# A nanobody against a Vagococcus YozE SAM-like domain protein

A lone tryptophan lies among the acidic side chains of a largely helical surface on the target, a YozE SAM-like domain-containing protein from Vagococcus. The binder is a 122-residue nanobody. All structures and binding effects here are computational predictions, with no experimental measurements behind them.

Target sequence: MRNKSFHQFVQTKRNPKATDALATLAEEICQDSQFPRFSTEYNEISRYLEDSVNYVQSMDHFDVLWQQYEENT

Starting nanobody: QVQLQESGGGLVQAGGSLRLSCAASGSSIRRSVMGWYRQAPGKEREFVATIGTVRYERYADSVKGRFTISRDNAKNTVYLQMNSLKPEDTAVYYCAVFTLKSRTTFELEYYWGQGTQVTVSS

Predicted structure:
């Protein structure tokens, strides 16, 4: 079981000076008040991002961010 | 640098199956997100599937239930098993690996194969 949720992990990666698509996704996730804040489950978060929000430019960015989450837990 | 080479494309009748392979060389893909994309004539390249390093896979809605992505890290190879093929699946299929450019930025780098043609006849 992971010690951090994905949302908690993403908060540690915030960089408001960065303008790339991955940094933009991270910031949007942190600002999304409806995000599943306690989830550690790829499929739950993946479905939420695909179905419930409009700020994801490409799910490829999410897949890379998720890979980093896995490597840090 | 990683280099990718696709194989397994060809002509197949509707309802048939093909298995595409993507052999990587120059670097291990063990810790990389891998994907398959396709491009039909006159259309933009579109997402088909990705596979992570642990247990997650993601599919385009148009292929869910019919296509399966898998990896064999010992062979440094990614596969796309395509079942119940339809004429709409006709395209050049590209394998891709993408990762961060550096440890200090969140920019992605994509490495693409040259593509393999899949043609599904009715």
């Amino acid at each position: 079981m992971r010690n951090k949720s994905f949302h908690q992990f993403v908060q540690t990666k915030r960089n408001p000076k960065a303008t790339d698509a991955l940094a933009t996704l991270a910031e949007e996730i942190c600002q999304d008040s409806q995000f599943p804040r306690f989830s550690t489950e790829y499929n739950e978060i993946s479905r939420y991002l695909e179905d419930s929000v409009n700020y994801v430019q490409s799910m490829d960015h999410f897949d890379v961010l998720w890979q980093q989450y896995e490597e840090n837990t | 640098q990683v280099q990718l080479q696709e194989s397994g494309g060809g002509l197949v009748q509707a309802g048939g199956s093909l298995r595409l392979s993507c052999a990587a060389s120059g670097s291990s893909i063990r810790r990389s997100v891998m994907g398959w994309y396709r491009q039909a004539p006159g259309k933009e390249r579109e997402f088909v599937a990705t596979i992570g390093t642990v247990r997650y896979e993601r599919y385009a809605d148009s292929v869910k239930g019919r296509f399966t992505i898998s990896r064999d890290n010992a062979k440094n190879t990614v596969y796309l098993q395509m079942n119940s093929l339809k004429p709409e699946d006709t395209a050049v299929y590209y394998c891709a690996v993408f990762t961060l450019k550096s440890r200090t930025t969140f920019e992605l780098e994509y490495y693409w194969g040259q593509g393999t043609q899949v043609t599904v006849s009715s």

Numbering is sequential along each chain, not an antibody scheme. Changes are always in the binder, and each mutant is built on the running best and compared with it.

## CDR2 and the target's helices

The first mutant combines V54R and E57A. The starting design has no reliable pose, so the contacts of Val54 and Glu57 are unknown. The pair is modeled to enhance binding and becomes the running best. Arg54 forms a salt bridge with target Glu70, while Ala57 grazes target Tyr42 and Asn43. Adding positive charge and removing negative charge plausibly suits an acidic surface, though neither change is isolated.

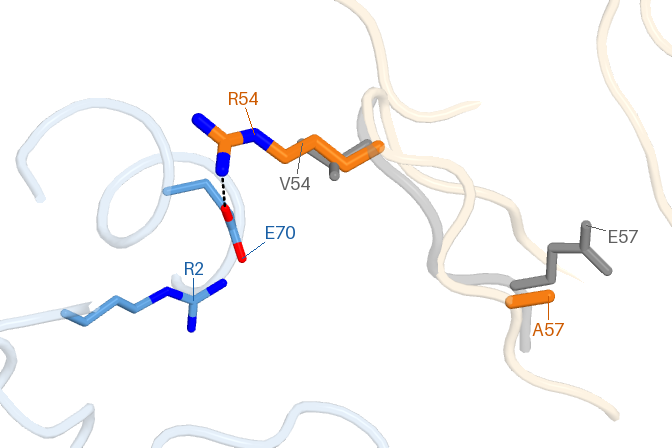
V54R and E57A with target Arg2 and Glu70; old side chains are gray, new ones orange and target residues blue. These views use one predicted model apiece and draw its polar contacts as dashes; the discussion ignores those that don't recur across predictions.

Y56H replaces a tyrosine resting on target Tyr42. Bearing this substitution, the binder is predicted to bind more strongly, and the change is kept. His56 rests on the same ring, while binder Leu100 loses touch with target Leu22. These contacts do not explain the gain.

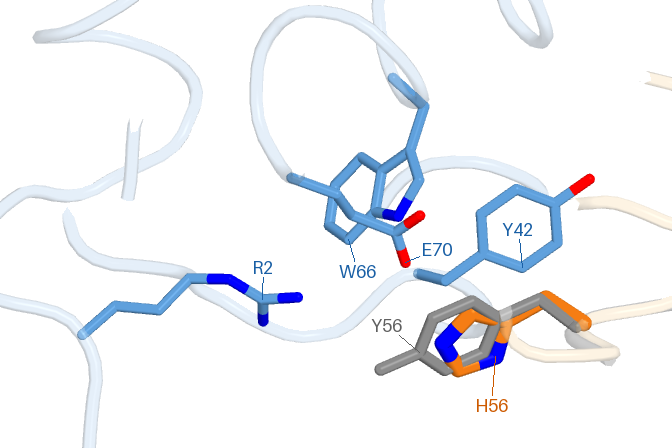
Y56H with target Tyr42, Trp66 and Glu70.

T50Y replaces a threonine that hydrogen-bonds to target Asp63. After this change, predicted affinity is far lower, and Thr50 stays. No reliable pose remains, probably because a bulky ring cannot fit where the short side chain does.

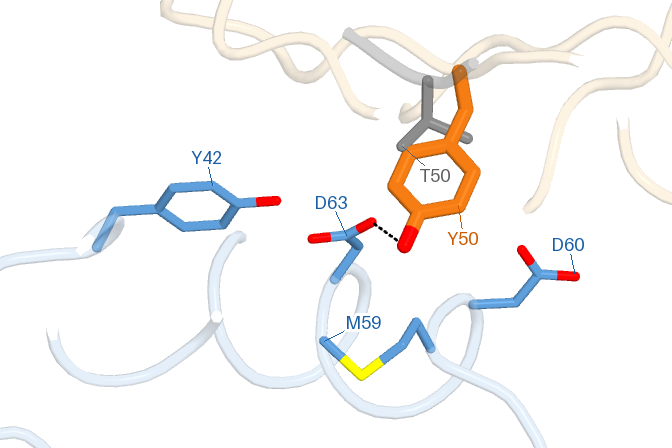
T50Y with target Tyr42, Met59, Asp60 and Asp63.

## Contacts shared between CDR2 and CDR3

R54M comes with F106N. Arg54 lies against target Glu70, now hydrogen-bonding to its backbone, and Phe106 touches target Leu22. In the model, the pair leaves binding about the same and is not adopted. Met54 still leans on Glu70, Asn106 meets target Asp20 and Leu22, and binder Val33 loses target Gln67. Neither the charge nor the ring seems essential, unless their effects cancel.

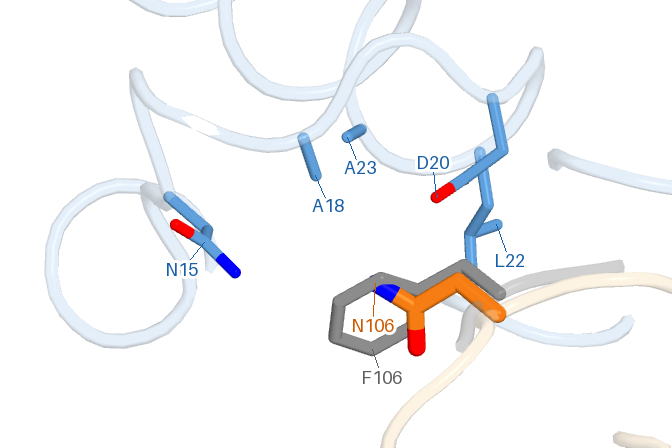
F106N with target Asp20, Leu22 and Ala23.

F98L shrinks a CDR3 side chain lying against target Asp60 and Val64. The mutant is expected to bind more strongly and becomes the running best. Leu98 keeps both partners, binder Tyr110 settles against Asp60, and binder Thr53 gains a hydrogen bond to target Glu70. The smaller hydrophobe may let the surrounding loops seat better.

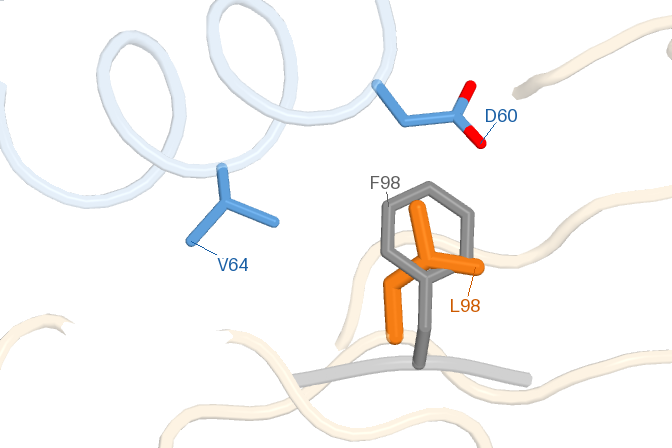
F98L with target Asp60 and Val64.

F106Y adds a hydroxyl to a ring that now touches target Lys13 and Leu22. Computed affinity is about the same, so the change is dropped. Tyr106 meets target Leu22 and Ala23 and makes a backbone hydrogen bond to target Asp20, which binder Glu107 also reaches. These rearranged contacts apparently add little.

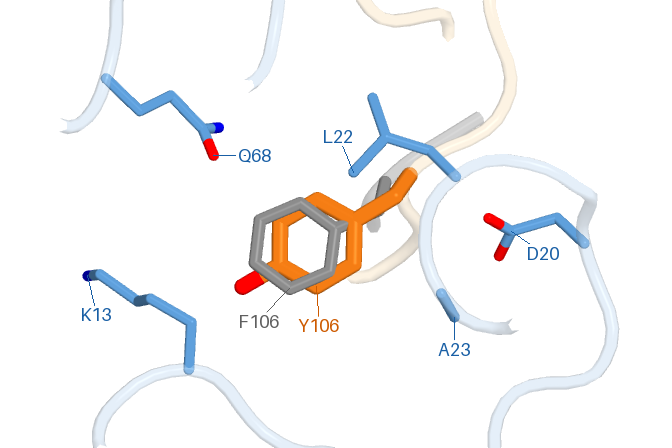
F106Y with target Lys13, Asp20, Leu22 and Ala23.

T53S is paired with F106P. Thr53 touches target Gln67 and hydrogen-bonds to target Glu70, while Phe106 lies against target Lys13 and Leu22. Together the changes appear to enhance modeled binding, and both carry forward. Ser53 hydrogen-bonds to Gln67, including through the backbone, while Pro106 only brushes target Asp20 and Leu22. Better polar pairing or a stiffer CDR3 could be responsible.

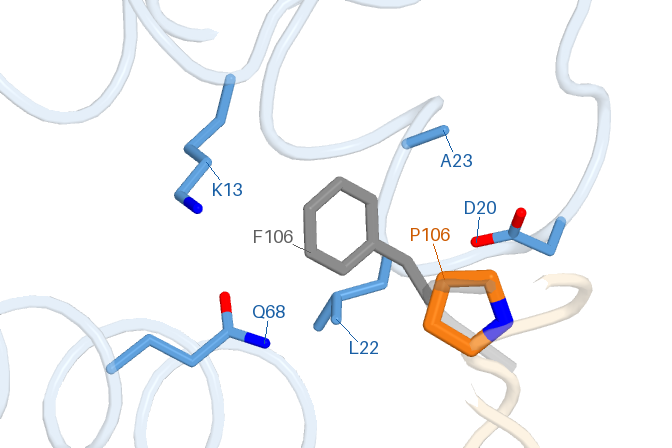
F106P with target Lys13, Asp20 and Leu22.

## CDR1 and the area around target Asp60

V33T comes with R58V. Val33 rests on target Asp63 and Gln67. Arg58 forms salt bridges with target Glu50, Asp60 and Asp63, and both touches target Met59 and hydrogen-bonds to its backbone. Bearing these substitutions, the binder is predicted to bind far less strongly, and both are discarded. The pose becomes uncertain. Losing the arginine's network is a likely cause, though V33T may contribute.

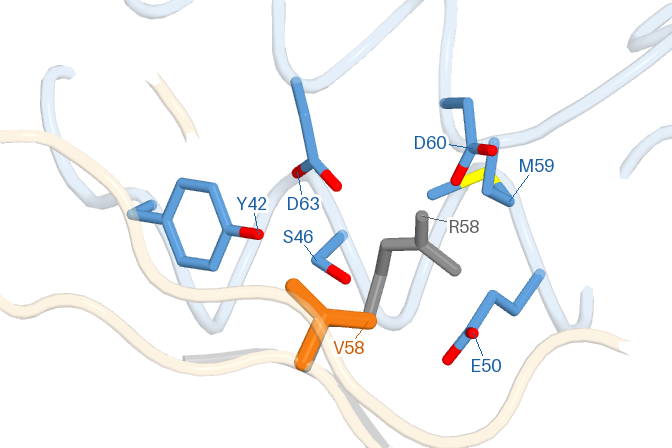
R58V overlaid on the running best's pose, with target Glu50, Met59, Asp60 and Asp63.

S28T alters a CDR1 serine with no lasting target contact. Predicted affinity is essentially unchanged, and Ser28 stays. Thr28 also sits clear of the target, so its extra methyl probably has nothing to act on.

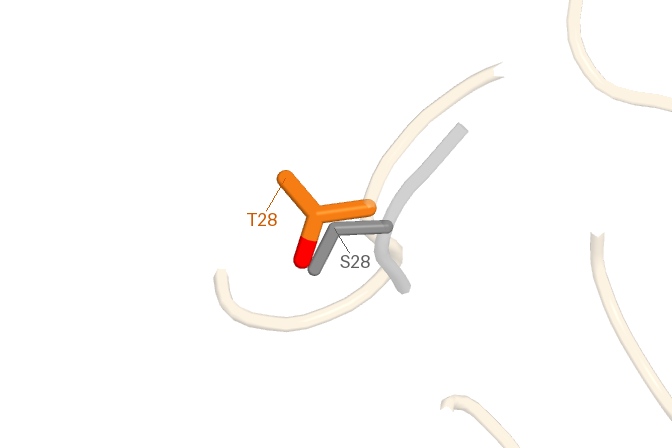
S28T, with no target residue near enough to draw.

L98R puts a charge in place of the leucine against target Asp60 and Val64. The change is modeled to impair binding severely and is rejected. No dependable pose is found. Despite the nearby acid, this spot probably needs a compact hydrophobe more than a long, charged side chain.

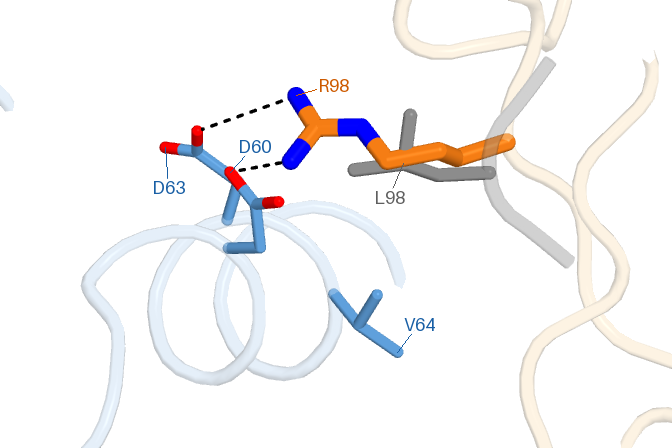
L98R with target Asp60, Asp63 and Val64.

R58K swaps the arginine that engages target Glu50, Met59, Asp60 and Asp63 for another basic residue. The mutant is expected to bind far less strongly, so Arg58 stays. Again the pose is unresolved. Charge alone seems insufficient: arginine's flat guanidinium can bridge several acceptors in a way lysine's amine cannot.

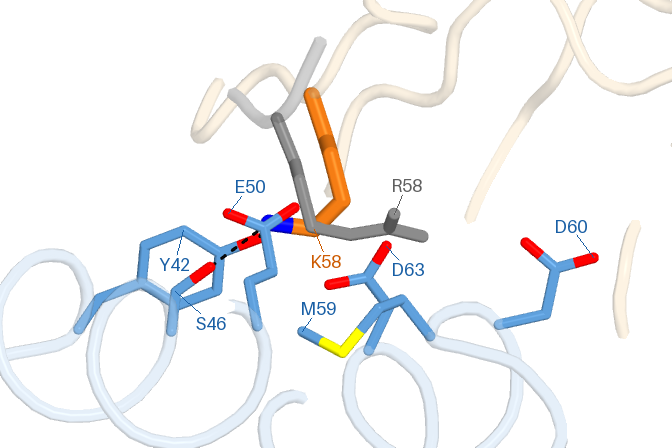
R58K with target Glu50, Met59, Asp60 and Asp63.

Y59G is combined with Y110M. Binder Tyr59 grazes target Glu50, while Tyr110 lies against target Asp60 and hydrogen-bonds to it. After these changes, computed affinity is far lower, and neither is kept. Gly59 has no lasting contact and Met110 scarcely reaches Asp60. Binder Leu108 loses Asp60 too, although Arg58 gains target Tyr42. A looser hold on Asp60 may be the cause, as may glycine's flexibility.

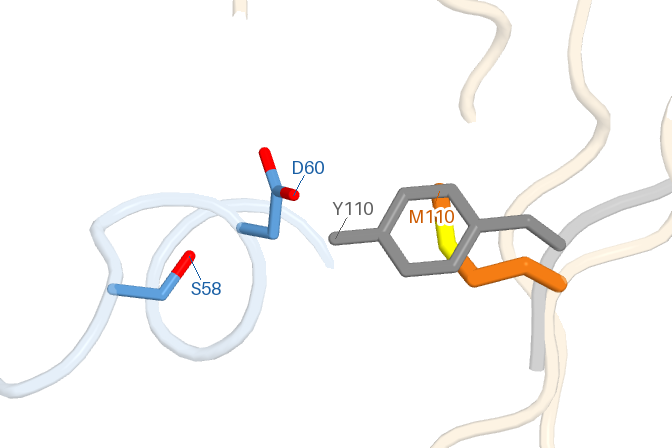
Y110M with target Ser58 and Asp60.

Y110L changes that same Asp60-binding tyrosine on its own. It appears to impair modeled binding sharply and is discarded. Like methionine, Leu110 only skims target Asp60, suggesting that the aspartate needs tyrosine's reach and hydroxyl.

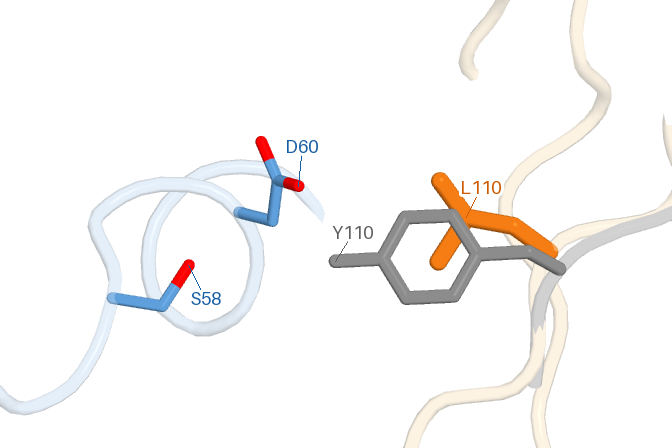
Y110L with target Ser58 and Asp60.

R31D reverses the charge of a CDR1 residue with a backbone hydrogen bond to target Gln67. The binder is predicted to bind with about the same strength, and Arg31 is retained. Asp31 preserves the bond, which presumably depends little on the side chain.

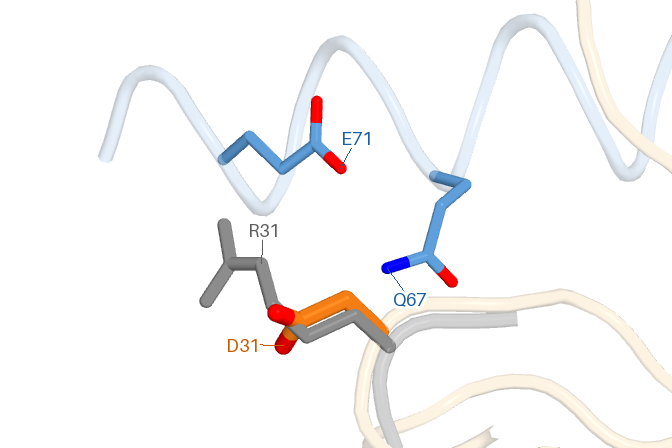
R31D with target Gln67 and Glu71.

## CDR3 near target Leu22 and Val64

L108F enlarges a side chain touching target Asp60 and His61. After this change, predicted affinity is higher, and the mutant becomes the running best. Phe108 keeps those partners and extends to target Leu22 and Val64, while binder Leu98 gives up Val64. The ring probably covers this hydrophobic patch more fully.

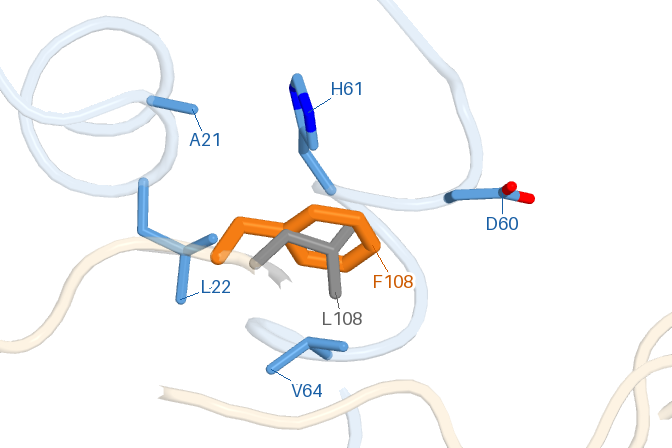
L108F with target Leu22, Asp60, His61 and Val64.

R31L comes with F108I. Arg31 has its backbone bond to target Gln67, and Phe108 spans target Leu22, Asp60, His61 and Val64. The pair is modeled to impair binding and is dropped. Leu31 keeps the bond, but Ile108 no longer reaches Leu22, even as binder Leu98 regains Val64 and Pro106 meets target Asp20. Since position 31 tolerates aspartate, the lost ring is the likelier cause, though it is not isolated.

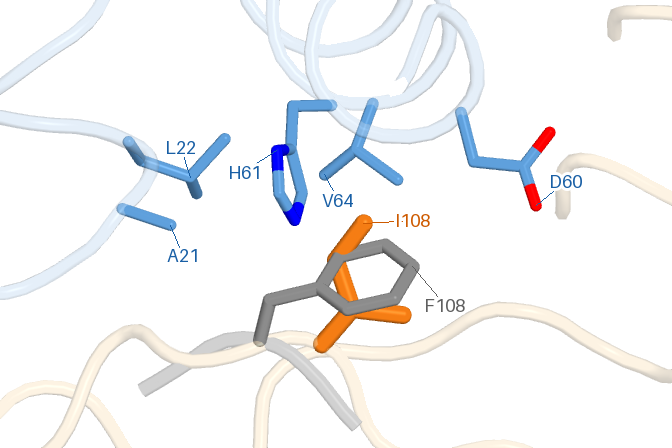
F108I with target Leu22, Asp60, His61 and Val64.

L100F enlarges a leucine that now sits against target Leu22 and Val64. Bearing this substitution, the binder is expected to bind less strongly, so Leu100 stays. Phe100 keeps Leu22 but loses Val64, perhaps because another ring fits poorly beside binder Phe108.

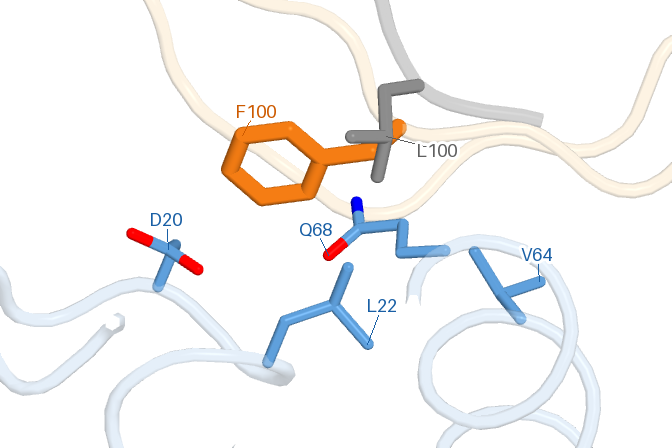
L100F with target Asp20, Leu22, Val64 and Gln68.

## The resulting complex

The best design carries T53S, V54R, Y56H, E57A, F98L, F106P and L108F. It is predicted to bind far better than the start, with a confidently modeled interface.

Final nanobody: QVQLQESGGGLVQAGGSLRLSCAASGSSIRRSVMGWYRQAPGKEREFVATIGSRRHARYADSVKGRFTISRDNAKNTVYLQMNSLKPEDTAVYYCAVLTLKSRTTPEFEYYWGQGTQVTVSS

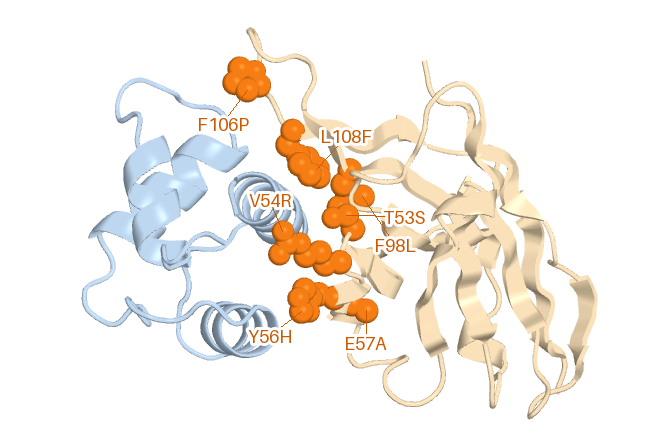
The whole complex, with the target pale blue, the binder pale orange and side chains that differ from the start as orange spheres.

## What the target wants

The predictions favor precise polar partners for target Asp60 and Asp63. Binder Arg58 forms salt bridges with both, Tyr110 and the unvaried framework Tyr37 hydrogen-bond to Asp60, and the small Thr50 hydrogen-bonds to Asp63.

Around target Leu22 and Val64, they favor hydrophobes of the right size: phenylalanine at binder position 108, with leucines at 98 and 100. Toward the edge, binder His56 meets target Tyr42, Val33 and Ser53 meet target Gln67, and Arg54 meets target Glu70. Binder positions 28, 31 and 106 appear more tolerant.

The changes to avoid, on these predictions, are replacing binder Arg58 even with lysine, making 110 aliphatic, adding bulk at 50 or 100, and putting arginine at 98.